# Side-chain swaps in a minibinder against a PAAR domain-containing protein

The starting design is an 83-residue minibinder that rests one helix and one strand against loops of its target, a PAAR domain-containing protein from Burkholderiales. All structures and binding effects described here are computed, and none is a laboratory measurement.

Target sequence: MSDNYTAPIAVLGNRTTHGGKIITATAGLTIDGRNVARVGDKVMCPEHGEVFITDGGAATIEGRRLARHGSTTSCGATIIVDGGGPSL

Starting binder sequence: SEAERRAQIERNVRALVELLKSFGGFDSDDAERELLDALVRIPISQANEPHTVVLRGSSRVARITATLDADGRLAAVEVRRLN

Folding the sequences together gives this model.
């Protein structure tokens, strides 16, 4: 049985399925010293240039959802979080 | 079951407390216990309604507004630093 309503929280530098990476992370929180990203934060995509995170999980900071493994970007990529860490 | 619901709430609370460590000014064990106690007391008949917990640490105050579904999953949570 799969109960995957949560996923690891994304941070500055996490990669995307287009080979991009998160380049701003404005949530005001850190995980192991790396800043947490949220919807609207920027991603640099080698295929599409500067794009932004469009989706997140159930947790919000000041009205913007935190990005997580599987969150989407405006160019259609998905964020990859391959380490451990808190999942929401 | 009630045990499964409690375990789901515990996982969500631990993840929240890990994020709250970034604010500083909280004892993590105290914050975890306070959040767990508040959320476990929400009856299933109040599923999908928001509930607010204010956490007060040594130097930080945060407001957590959480909505649990009937299975104890965190359907929504807003974390707001008050100071």
């Amino acid at each position: 049985m799969s109960d995957n309503y949560t996923a690891p929280i994304a941070v500055l530098g996490n990669r995307t399925t287009h080979g991009g990476k998160i380049i701003t992370a404005t949530a005001g929180l850190t995980i192991d010293g790396r800043n947490v990203a949220r919807v609207g934060d920027k991603v640099m995509c080698p295929e599409h240039g500067e794009v932004f995170i469009t989706d997140g999980g159930a947790a919000t900071i000041e009205g913007r959802r935190l990005a997580r493994h599987g969150s989407t970007t405006s160019c259609g990529a998905t964020i990859i979080v391959d380490g451990g860490g808190p999942s929401l | 079951s009630e045990a499964e619901r409690r375990a789901q709430i515990e996982r969500n609370v631990r993840a929240l407390v890990e994020l709250l460590k970034s604010f500083g000014g909280f004892d993590s064990d105290d914050a975890e216990r306070e959040l767990l106690d508040a959320l476990v007391r929400i009856p299933i008949s109040q599923a999908n309604e928001p509930h607010t917990v204010v956490l007060r640490g040594s130097s930080r105050v945060a407001r957590i507004t959480a909505t649990l579904d009937a299975d104890g999953r965190l359907a929504a949570v807003e974390v707001r630093r008050l100071n």

On the binder's first helix, Ala15, Leu19 and Phe23 cover a nonpolar patch formed by target Leu29, Ile31, Pro86 and Leu88. Binder Ser22 hydrogen-bonds to the backbone of target Thr30, and binder Glu18 lies against target Pro86, near the like-charged target Asp32.

On the binder's third strand, Val77 and Val79 pair backbone to backbone with the target segment from Ala58 to Thr60. Binder Arg73, in the preceding loop, leans on target Tyr5. Each design below is compared with its parent, the best design up to that point.

## p.Val79Ile

The swap p.Val79Ile is predicted to improve binding greatly. Both residues hydrogen-bond through the backbone to target Thr60 and meet target Ile61, so the contacts alone do not explain the gain. Isoleucine keeps valine's strand-friendly branching, and its extra carbon may fill the space better. This design becomes the parent.

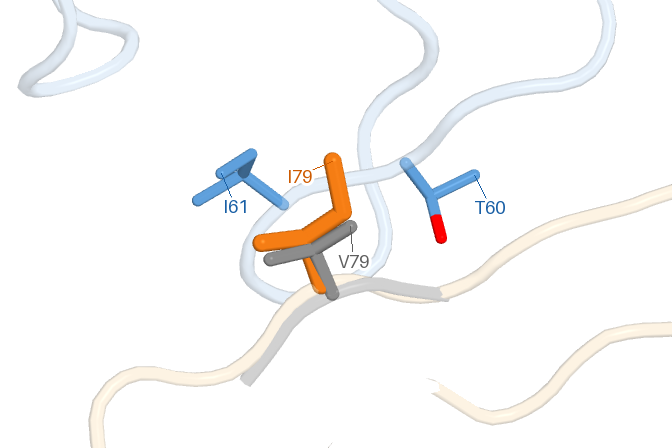
The swap p.Val79Ile, with the old side chain in gray, the new one in orange, and target Thr60 and Ile61 in blue. Only one of the repeated predictions is pictured each time, with dashes for its possible hydrogen bonds; the text counts only contacts that most of the models share.

## p.Val77Phe

With p.Val77Phe, predicted affinity is much lower. The parent's valine sits against target Ala59 while its backbone bonds to target Ala58 and Thr60. The variant cannot be placed reliably on the target, perhaps because an aromatic ring is too bulky where the backbones run so close.

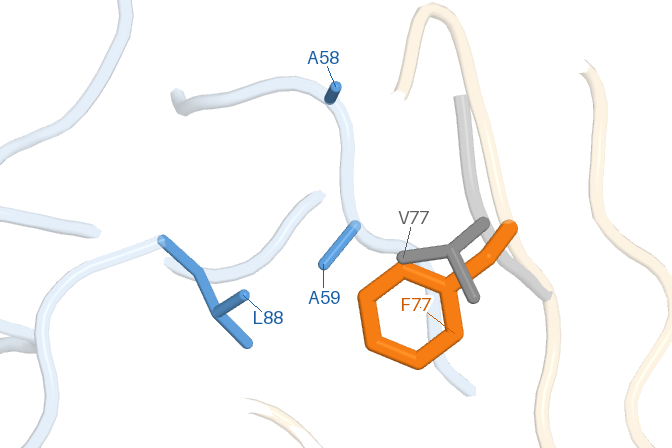
The swap p.Val77Phe beside target Ala58, Ala59 and Leu88.

## p.Val77Lys

The calculation strongly disfavors p.Val77Lys. No dependable binding arrangement emerges to compare with valine's fit against target Ala59. Lysine is long and charged, and burying it at this nonpolar spot would probably be costly. Valine stays.

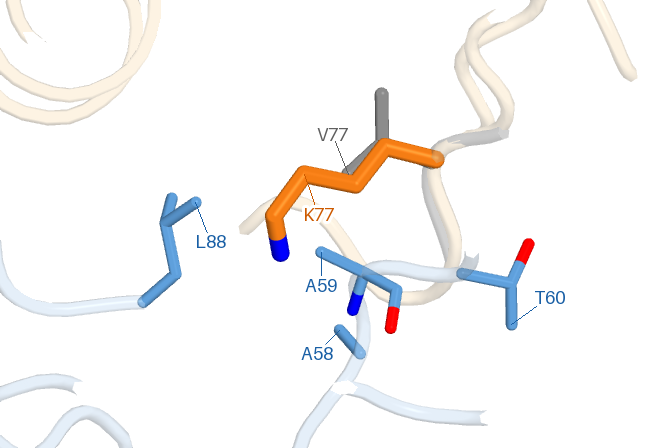
The p.Val77Lys variant laid onto the parent's pose, with target Ala58, Ala59, Thr60 and Leu88.

## p.Leu16Ile

Predicted binding is essentially unchanged by p.Leu16Ile, in the first helix. Leucine and isoleucine both rest against target Leu88, and their matching size and nonpolar character seem to make them interchangeable here. The parent keeps leucine.

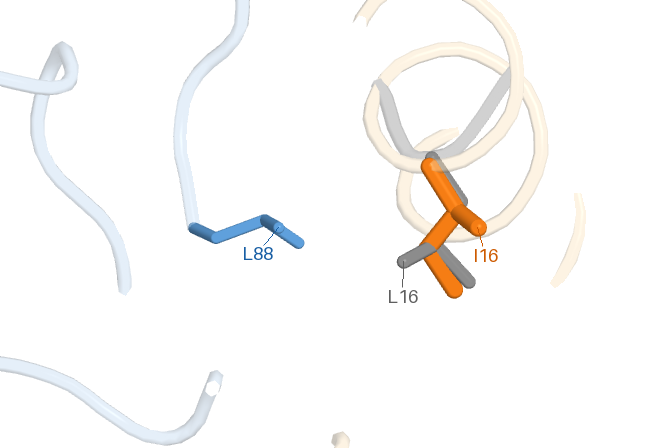
The swap p.Leu16Ile next to target Leu88.

## p.Val77Pro

The swap p.Val77Pro is predicted to impair binding severely. Proline still meets target Ala59 and keeps the backbone bond to target Thr60, but the bond to target Ala58 disappears and the binder shifts. Proline has no backbone NH to donate, which probably breaks the pairing. A new backbone bond from binder Ile79 to target Glu62 does not make up the loss.

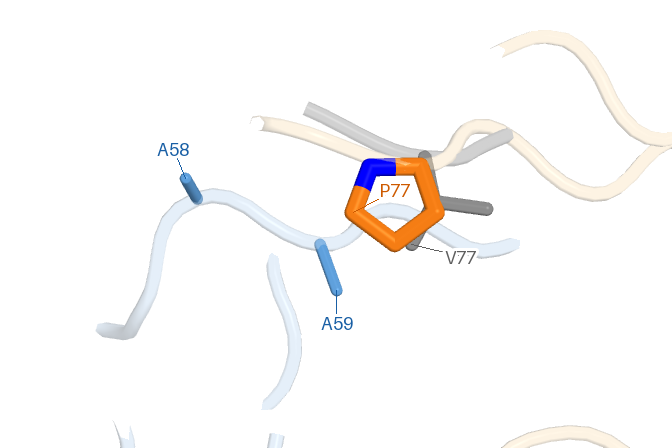
The swap p.Val77Pro with target Ala58 and Ala59.

## p.Ala75Val

Predicted affinity is higher with p.Ala75Val. Either residue only grazes target Ala58, though elsewhere binder Leu19 gains contact with target Leu88. Valine favors strand geometry more than alanine does, so the benefit may be indirect, through a steadier third strand. The swap joins Ile79 in the parent.

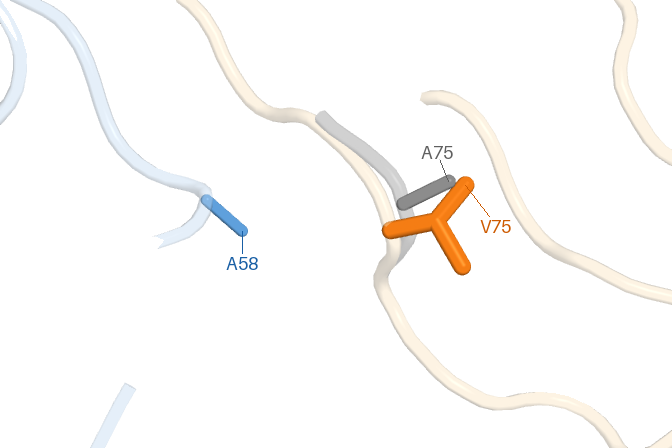
The swap p.Ala75Val near target Ala58.

## p.Ala76Val

One position along the strand, p.Ala76Val is predicted to be harmful. Contact with target Ala58 remains marginal, and binder Ser22 settles against target Thr30. Neither observation explains the decline, but a preference for strands is evidently not enough to make valine useful everywhere. Ala76 is retained.

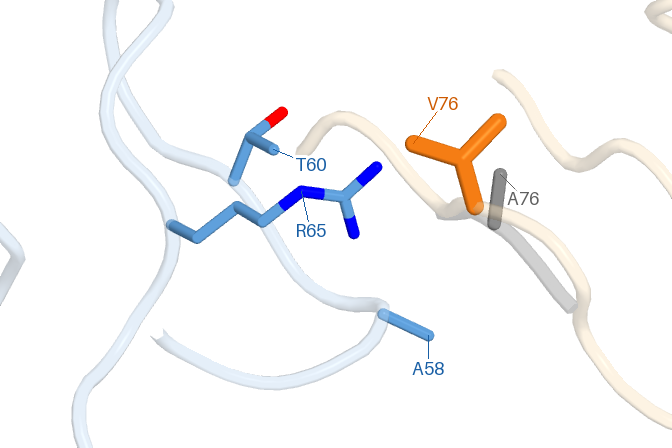
The swap p.Ala76Val with target Ala58, Thr60 and Arg65.

## p.Arg73Asn

Predicted binding is reduced by the loop swap p.Arg73Asn. Asparagine still touches target Tyr5, while binder Leu19 loses target Leu88. Arginine's long chain and flat, charged tip may suit an aromatic ring better than a short amide does. The parent keeps arginine.

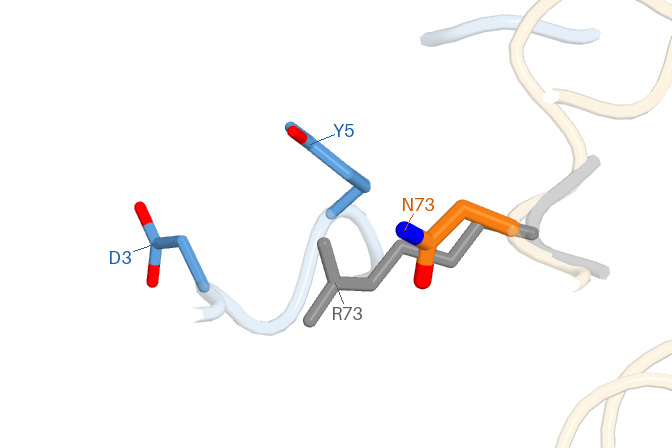
The swap p.Arg73Asn beside target Asp3 and Tyr5.

## p.Phe23Ala

The helix swap p.Phe23Ala lowers predicted affinity. Phenylalanine lies against target Leu29, which alanine hardly reaches, and binder Ser22 loses its contact with that leucine too. Removing the ring probably leaves part of the nonpolar patch uncovered, and the swap is not kept.

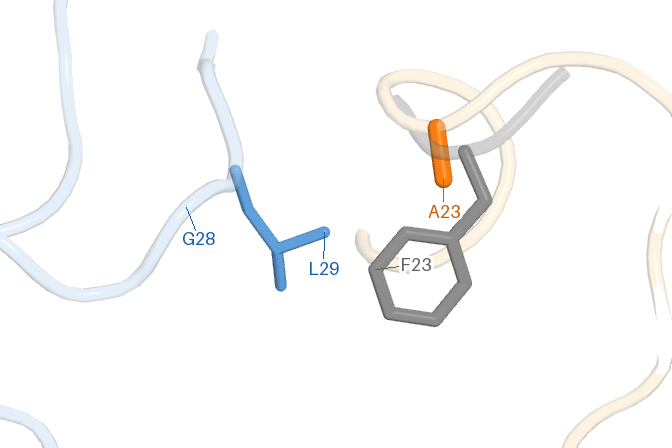
The swap p.Phe23Ala with target Gly28 and Leu29.

## p.Ser22Leu

Predicted binding is sharply reduced with p.Ser22Leu. Serine's hydrogen bonding to target Thr30 gives way to nonpolar contacts with target Ile31 and Pro86, while contact with target Leu29 persists. Binder Leu19 meanwhile loses target Leu29 and Ile31. The new leucine appears both to remove a polar anchor and to displace its helix neighbor, so serine stays.

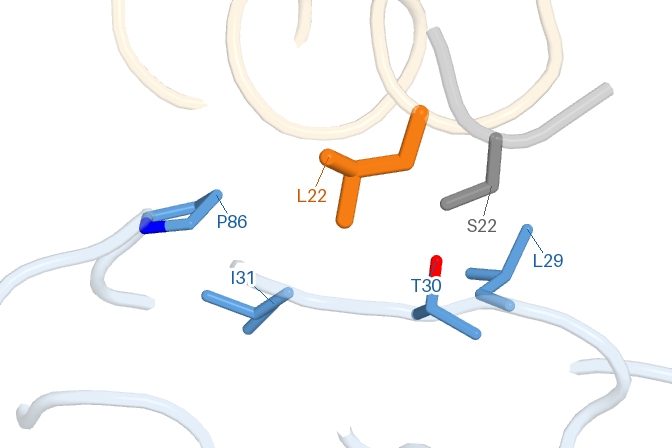
The swap p.Ser22Leu among target Leu29, Thr30, Ile31 and Pro86.

## p.Val77Asn

The swap p.Val77Asn is predicted to be very harmful. The parent's pairing with target Ala58 and Thr60 is replaced by a placement too uncertain to interpret. Asparagine is close to valine in size but polar and less suited to strands, which suggests that size is not the only requirement here.

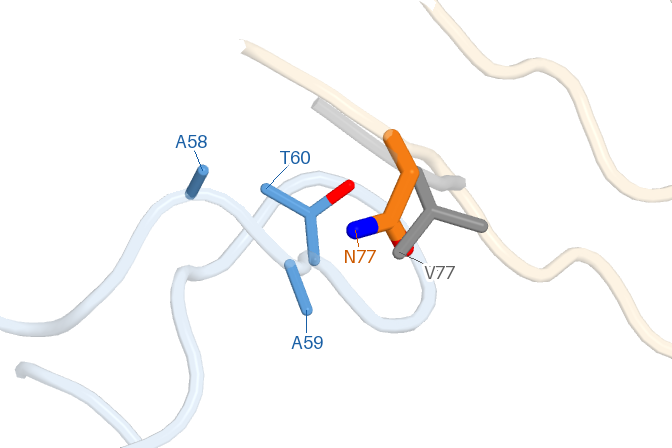
The swap p.Val77Asn alongside target Ala58, Ala59 and Thr60.

## p.Ile79Leu

The swap p.Ile79Leu is predicted to be harmless, with no clear gain. Leucine keeps the backbone bond to target Thr60 and lies against target Ile61. Binder Glu78 gains a hydrogen bond to target Thr60, while binder Leu19 loses target Pro86 and Leu88. Side-chain volume may matter more than branching at this position. Ile79 remains in the parent.

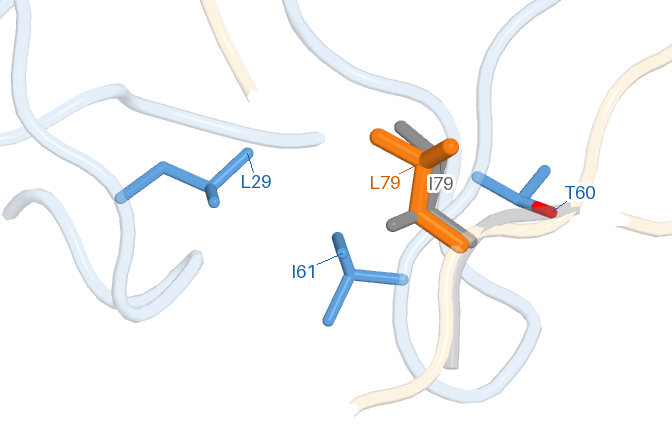
The swap p.Ile79Leu with target Leu29, Thr60 and Ile61.

## p.Phe23Trp

The calculation favors p.Phe23Trp. Tryptophan preserves the contact with target Leu29 and adds a hydrogen bond to the backbone of target Gly28. Its ring system carries an NH donor that phenylalanine lacks, so it plausibly serves both the nonpolar surface and the polar backbone beside it. Trp23 is carried forward with Val75 and Ile79.

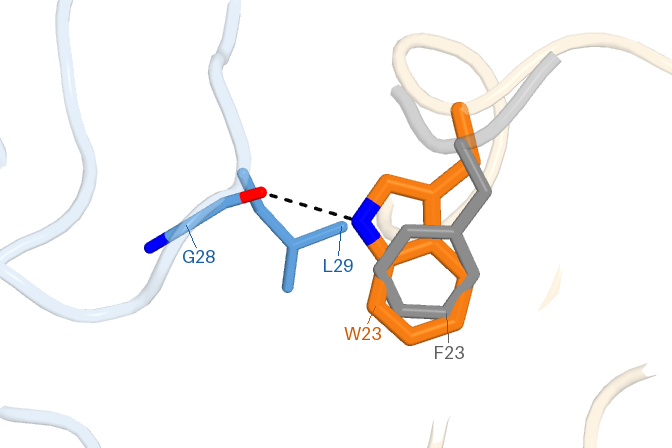
The swap p.Phe23Trp beside target Gly28 and Leu29.

## p.Leu74Met

With p.Leu74Met, predicted affinity stays about the same. This loop leucine only brushes target Tyr5, Ala58 and Leu88, and methionine is similarly peripheral. A hydrogen bond from binder Gln8 to target Asp3 and some nonpolar helix contacts vanish at no evident cost. The parent is unchanged.

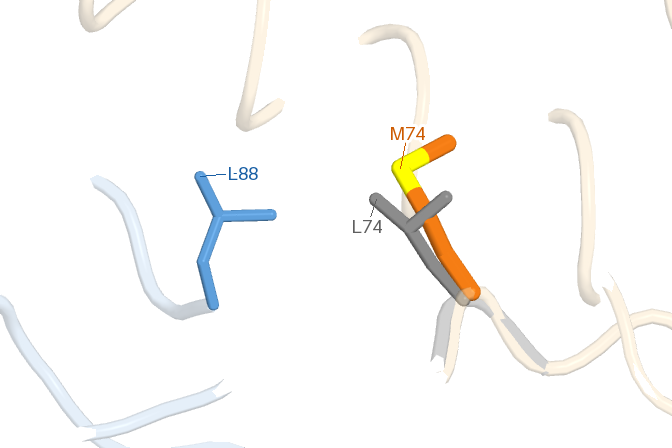
The swap p.Leu74Met near target Leu88.

## p.Leu19Met

The swap p.Leu19Met is predicted to impair binding. Leucine nestles among target Leu29, Ile31, Leu66 and Pro86. Methionine gives up target Ile31 and reaches target Ile9 and Leu88, while binder Ile79 loses target Ile61. A flexible chain may reach farther yet fit less snugly than the branched leucine, which is retained.

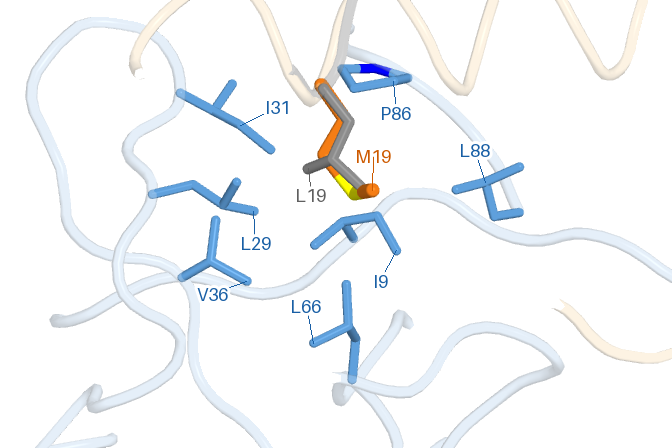
The swap p.Leu19Met among target Ile9, Leu29, Ile31, Val36, Leu66, Pro86 and Leu88.

## p.Leu16Tyr

Predicted affinity is lower with p.Leu16Tyr. Tyrosine still meets target Leu88, but contacts along the helix rearrange: binder Leu19 trades target Pro86 for Ile9, and binder Ser22 leans on target Leu29 instead of Thr30. Since isoleucine is tolerated here, the bulkier ring may be unsettling the helix's fit. Leucine stays.

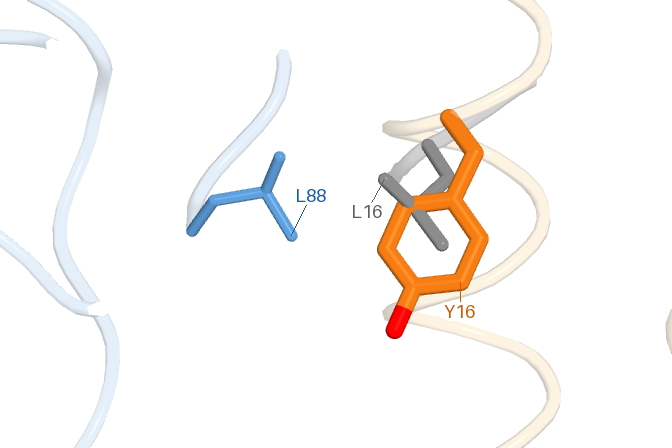
The swap p.Leu16Tyr next to target Leu88.

## p.Leu16Trp

The swap p.Leu16Trp is strongly disfavored by the calculation. Contact with target Leu88 survives, while binder Gln8 loses its bond to target Asp3 and binder Leu19 loses target Leu66. Both losses also accompany the harmless p.Leu74Met, so they explain little. The trend from isoleucine through tyrosine to tryptophan suggests that bulk is the likelier problem.

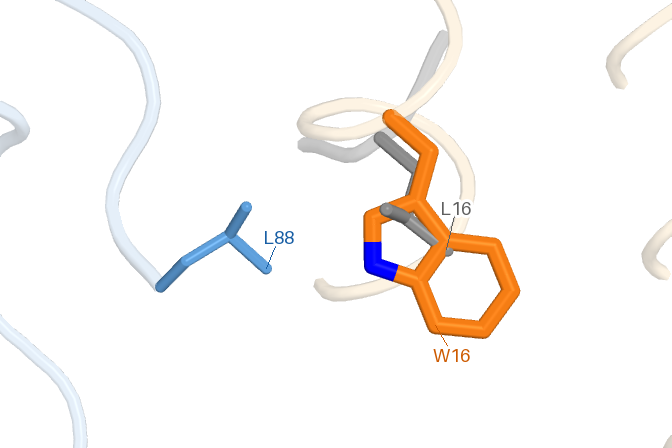
The swap p.Leu16Trp with target Leu88.

## The final design: p.Phe23Trp, p.Ala75Val and p.Val79Ile

The best design overall carries these three swaps, and its predicted affinity is much higher than that of the starting design. Its interface is modelled with confidence.

Final binder sequence: SEAERRAQIERNVRALVELLKSWGGFDSDDAERELLDALVRIPISQANEPHTVVLRGSSRVARITATLDADGRLVAVEIRRLN

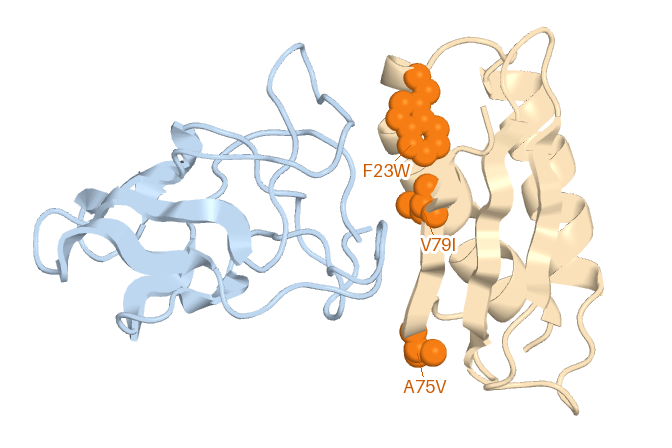
The whole final complex, with the target in pale blue, the binder in pale orange, and binder Trp23, Val75 and Ile79 as orange spheres.

## What this target wants from a binder

The predictions favor a strand that pairs with the target backbone at Ala58 and Thr60. Binder position 77 appears to need a compact, nonpolar residue with a backbone NH, and valine far outperforms every replacement tried. Position 79 does best with isoleucine or leucine beside target Ile61. Valine is preferred at 75 and alanine at 76, although neither makes much direct contact.

They also favor a helix covering the patch around target Leu29, Ile31, Pro86 and Leu88. On the binder, that means leucine or isoleucine at 16, leucine at 19, serine at 22 to bond with target Thr30, and tryptophan at 23 to cover target Leu29 while bonding to target Gly28. In the binder's loop, arginine at 73 suits target Tyr5, and position 74 accepts leucine or methionine.

The calculations argue against bulky, charged or polar residues and proline at binder position 77, aromatic rings at 16, methionine at 19, leucine at 22, and shortened side chains at 23 or 73. Added size appears to pay only where it leaves the backbone pairing and the fit of the helix intact.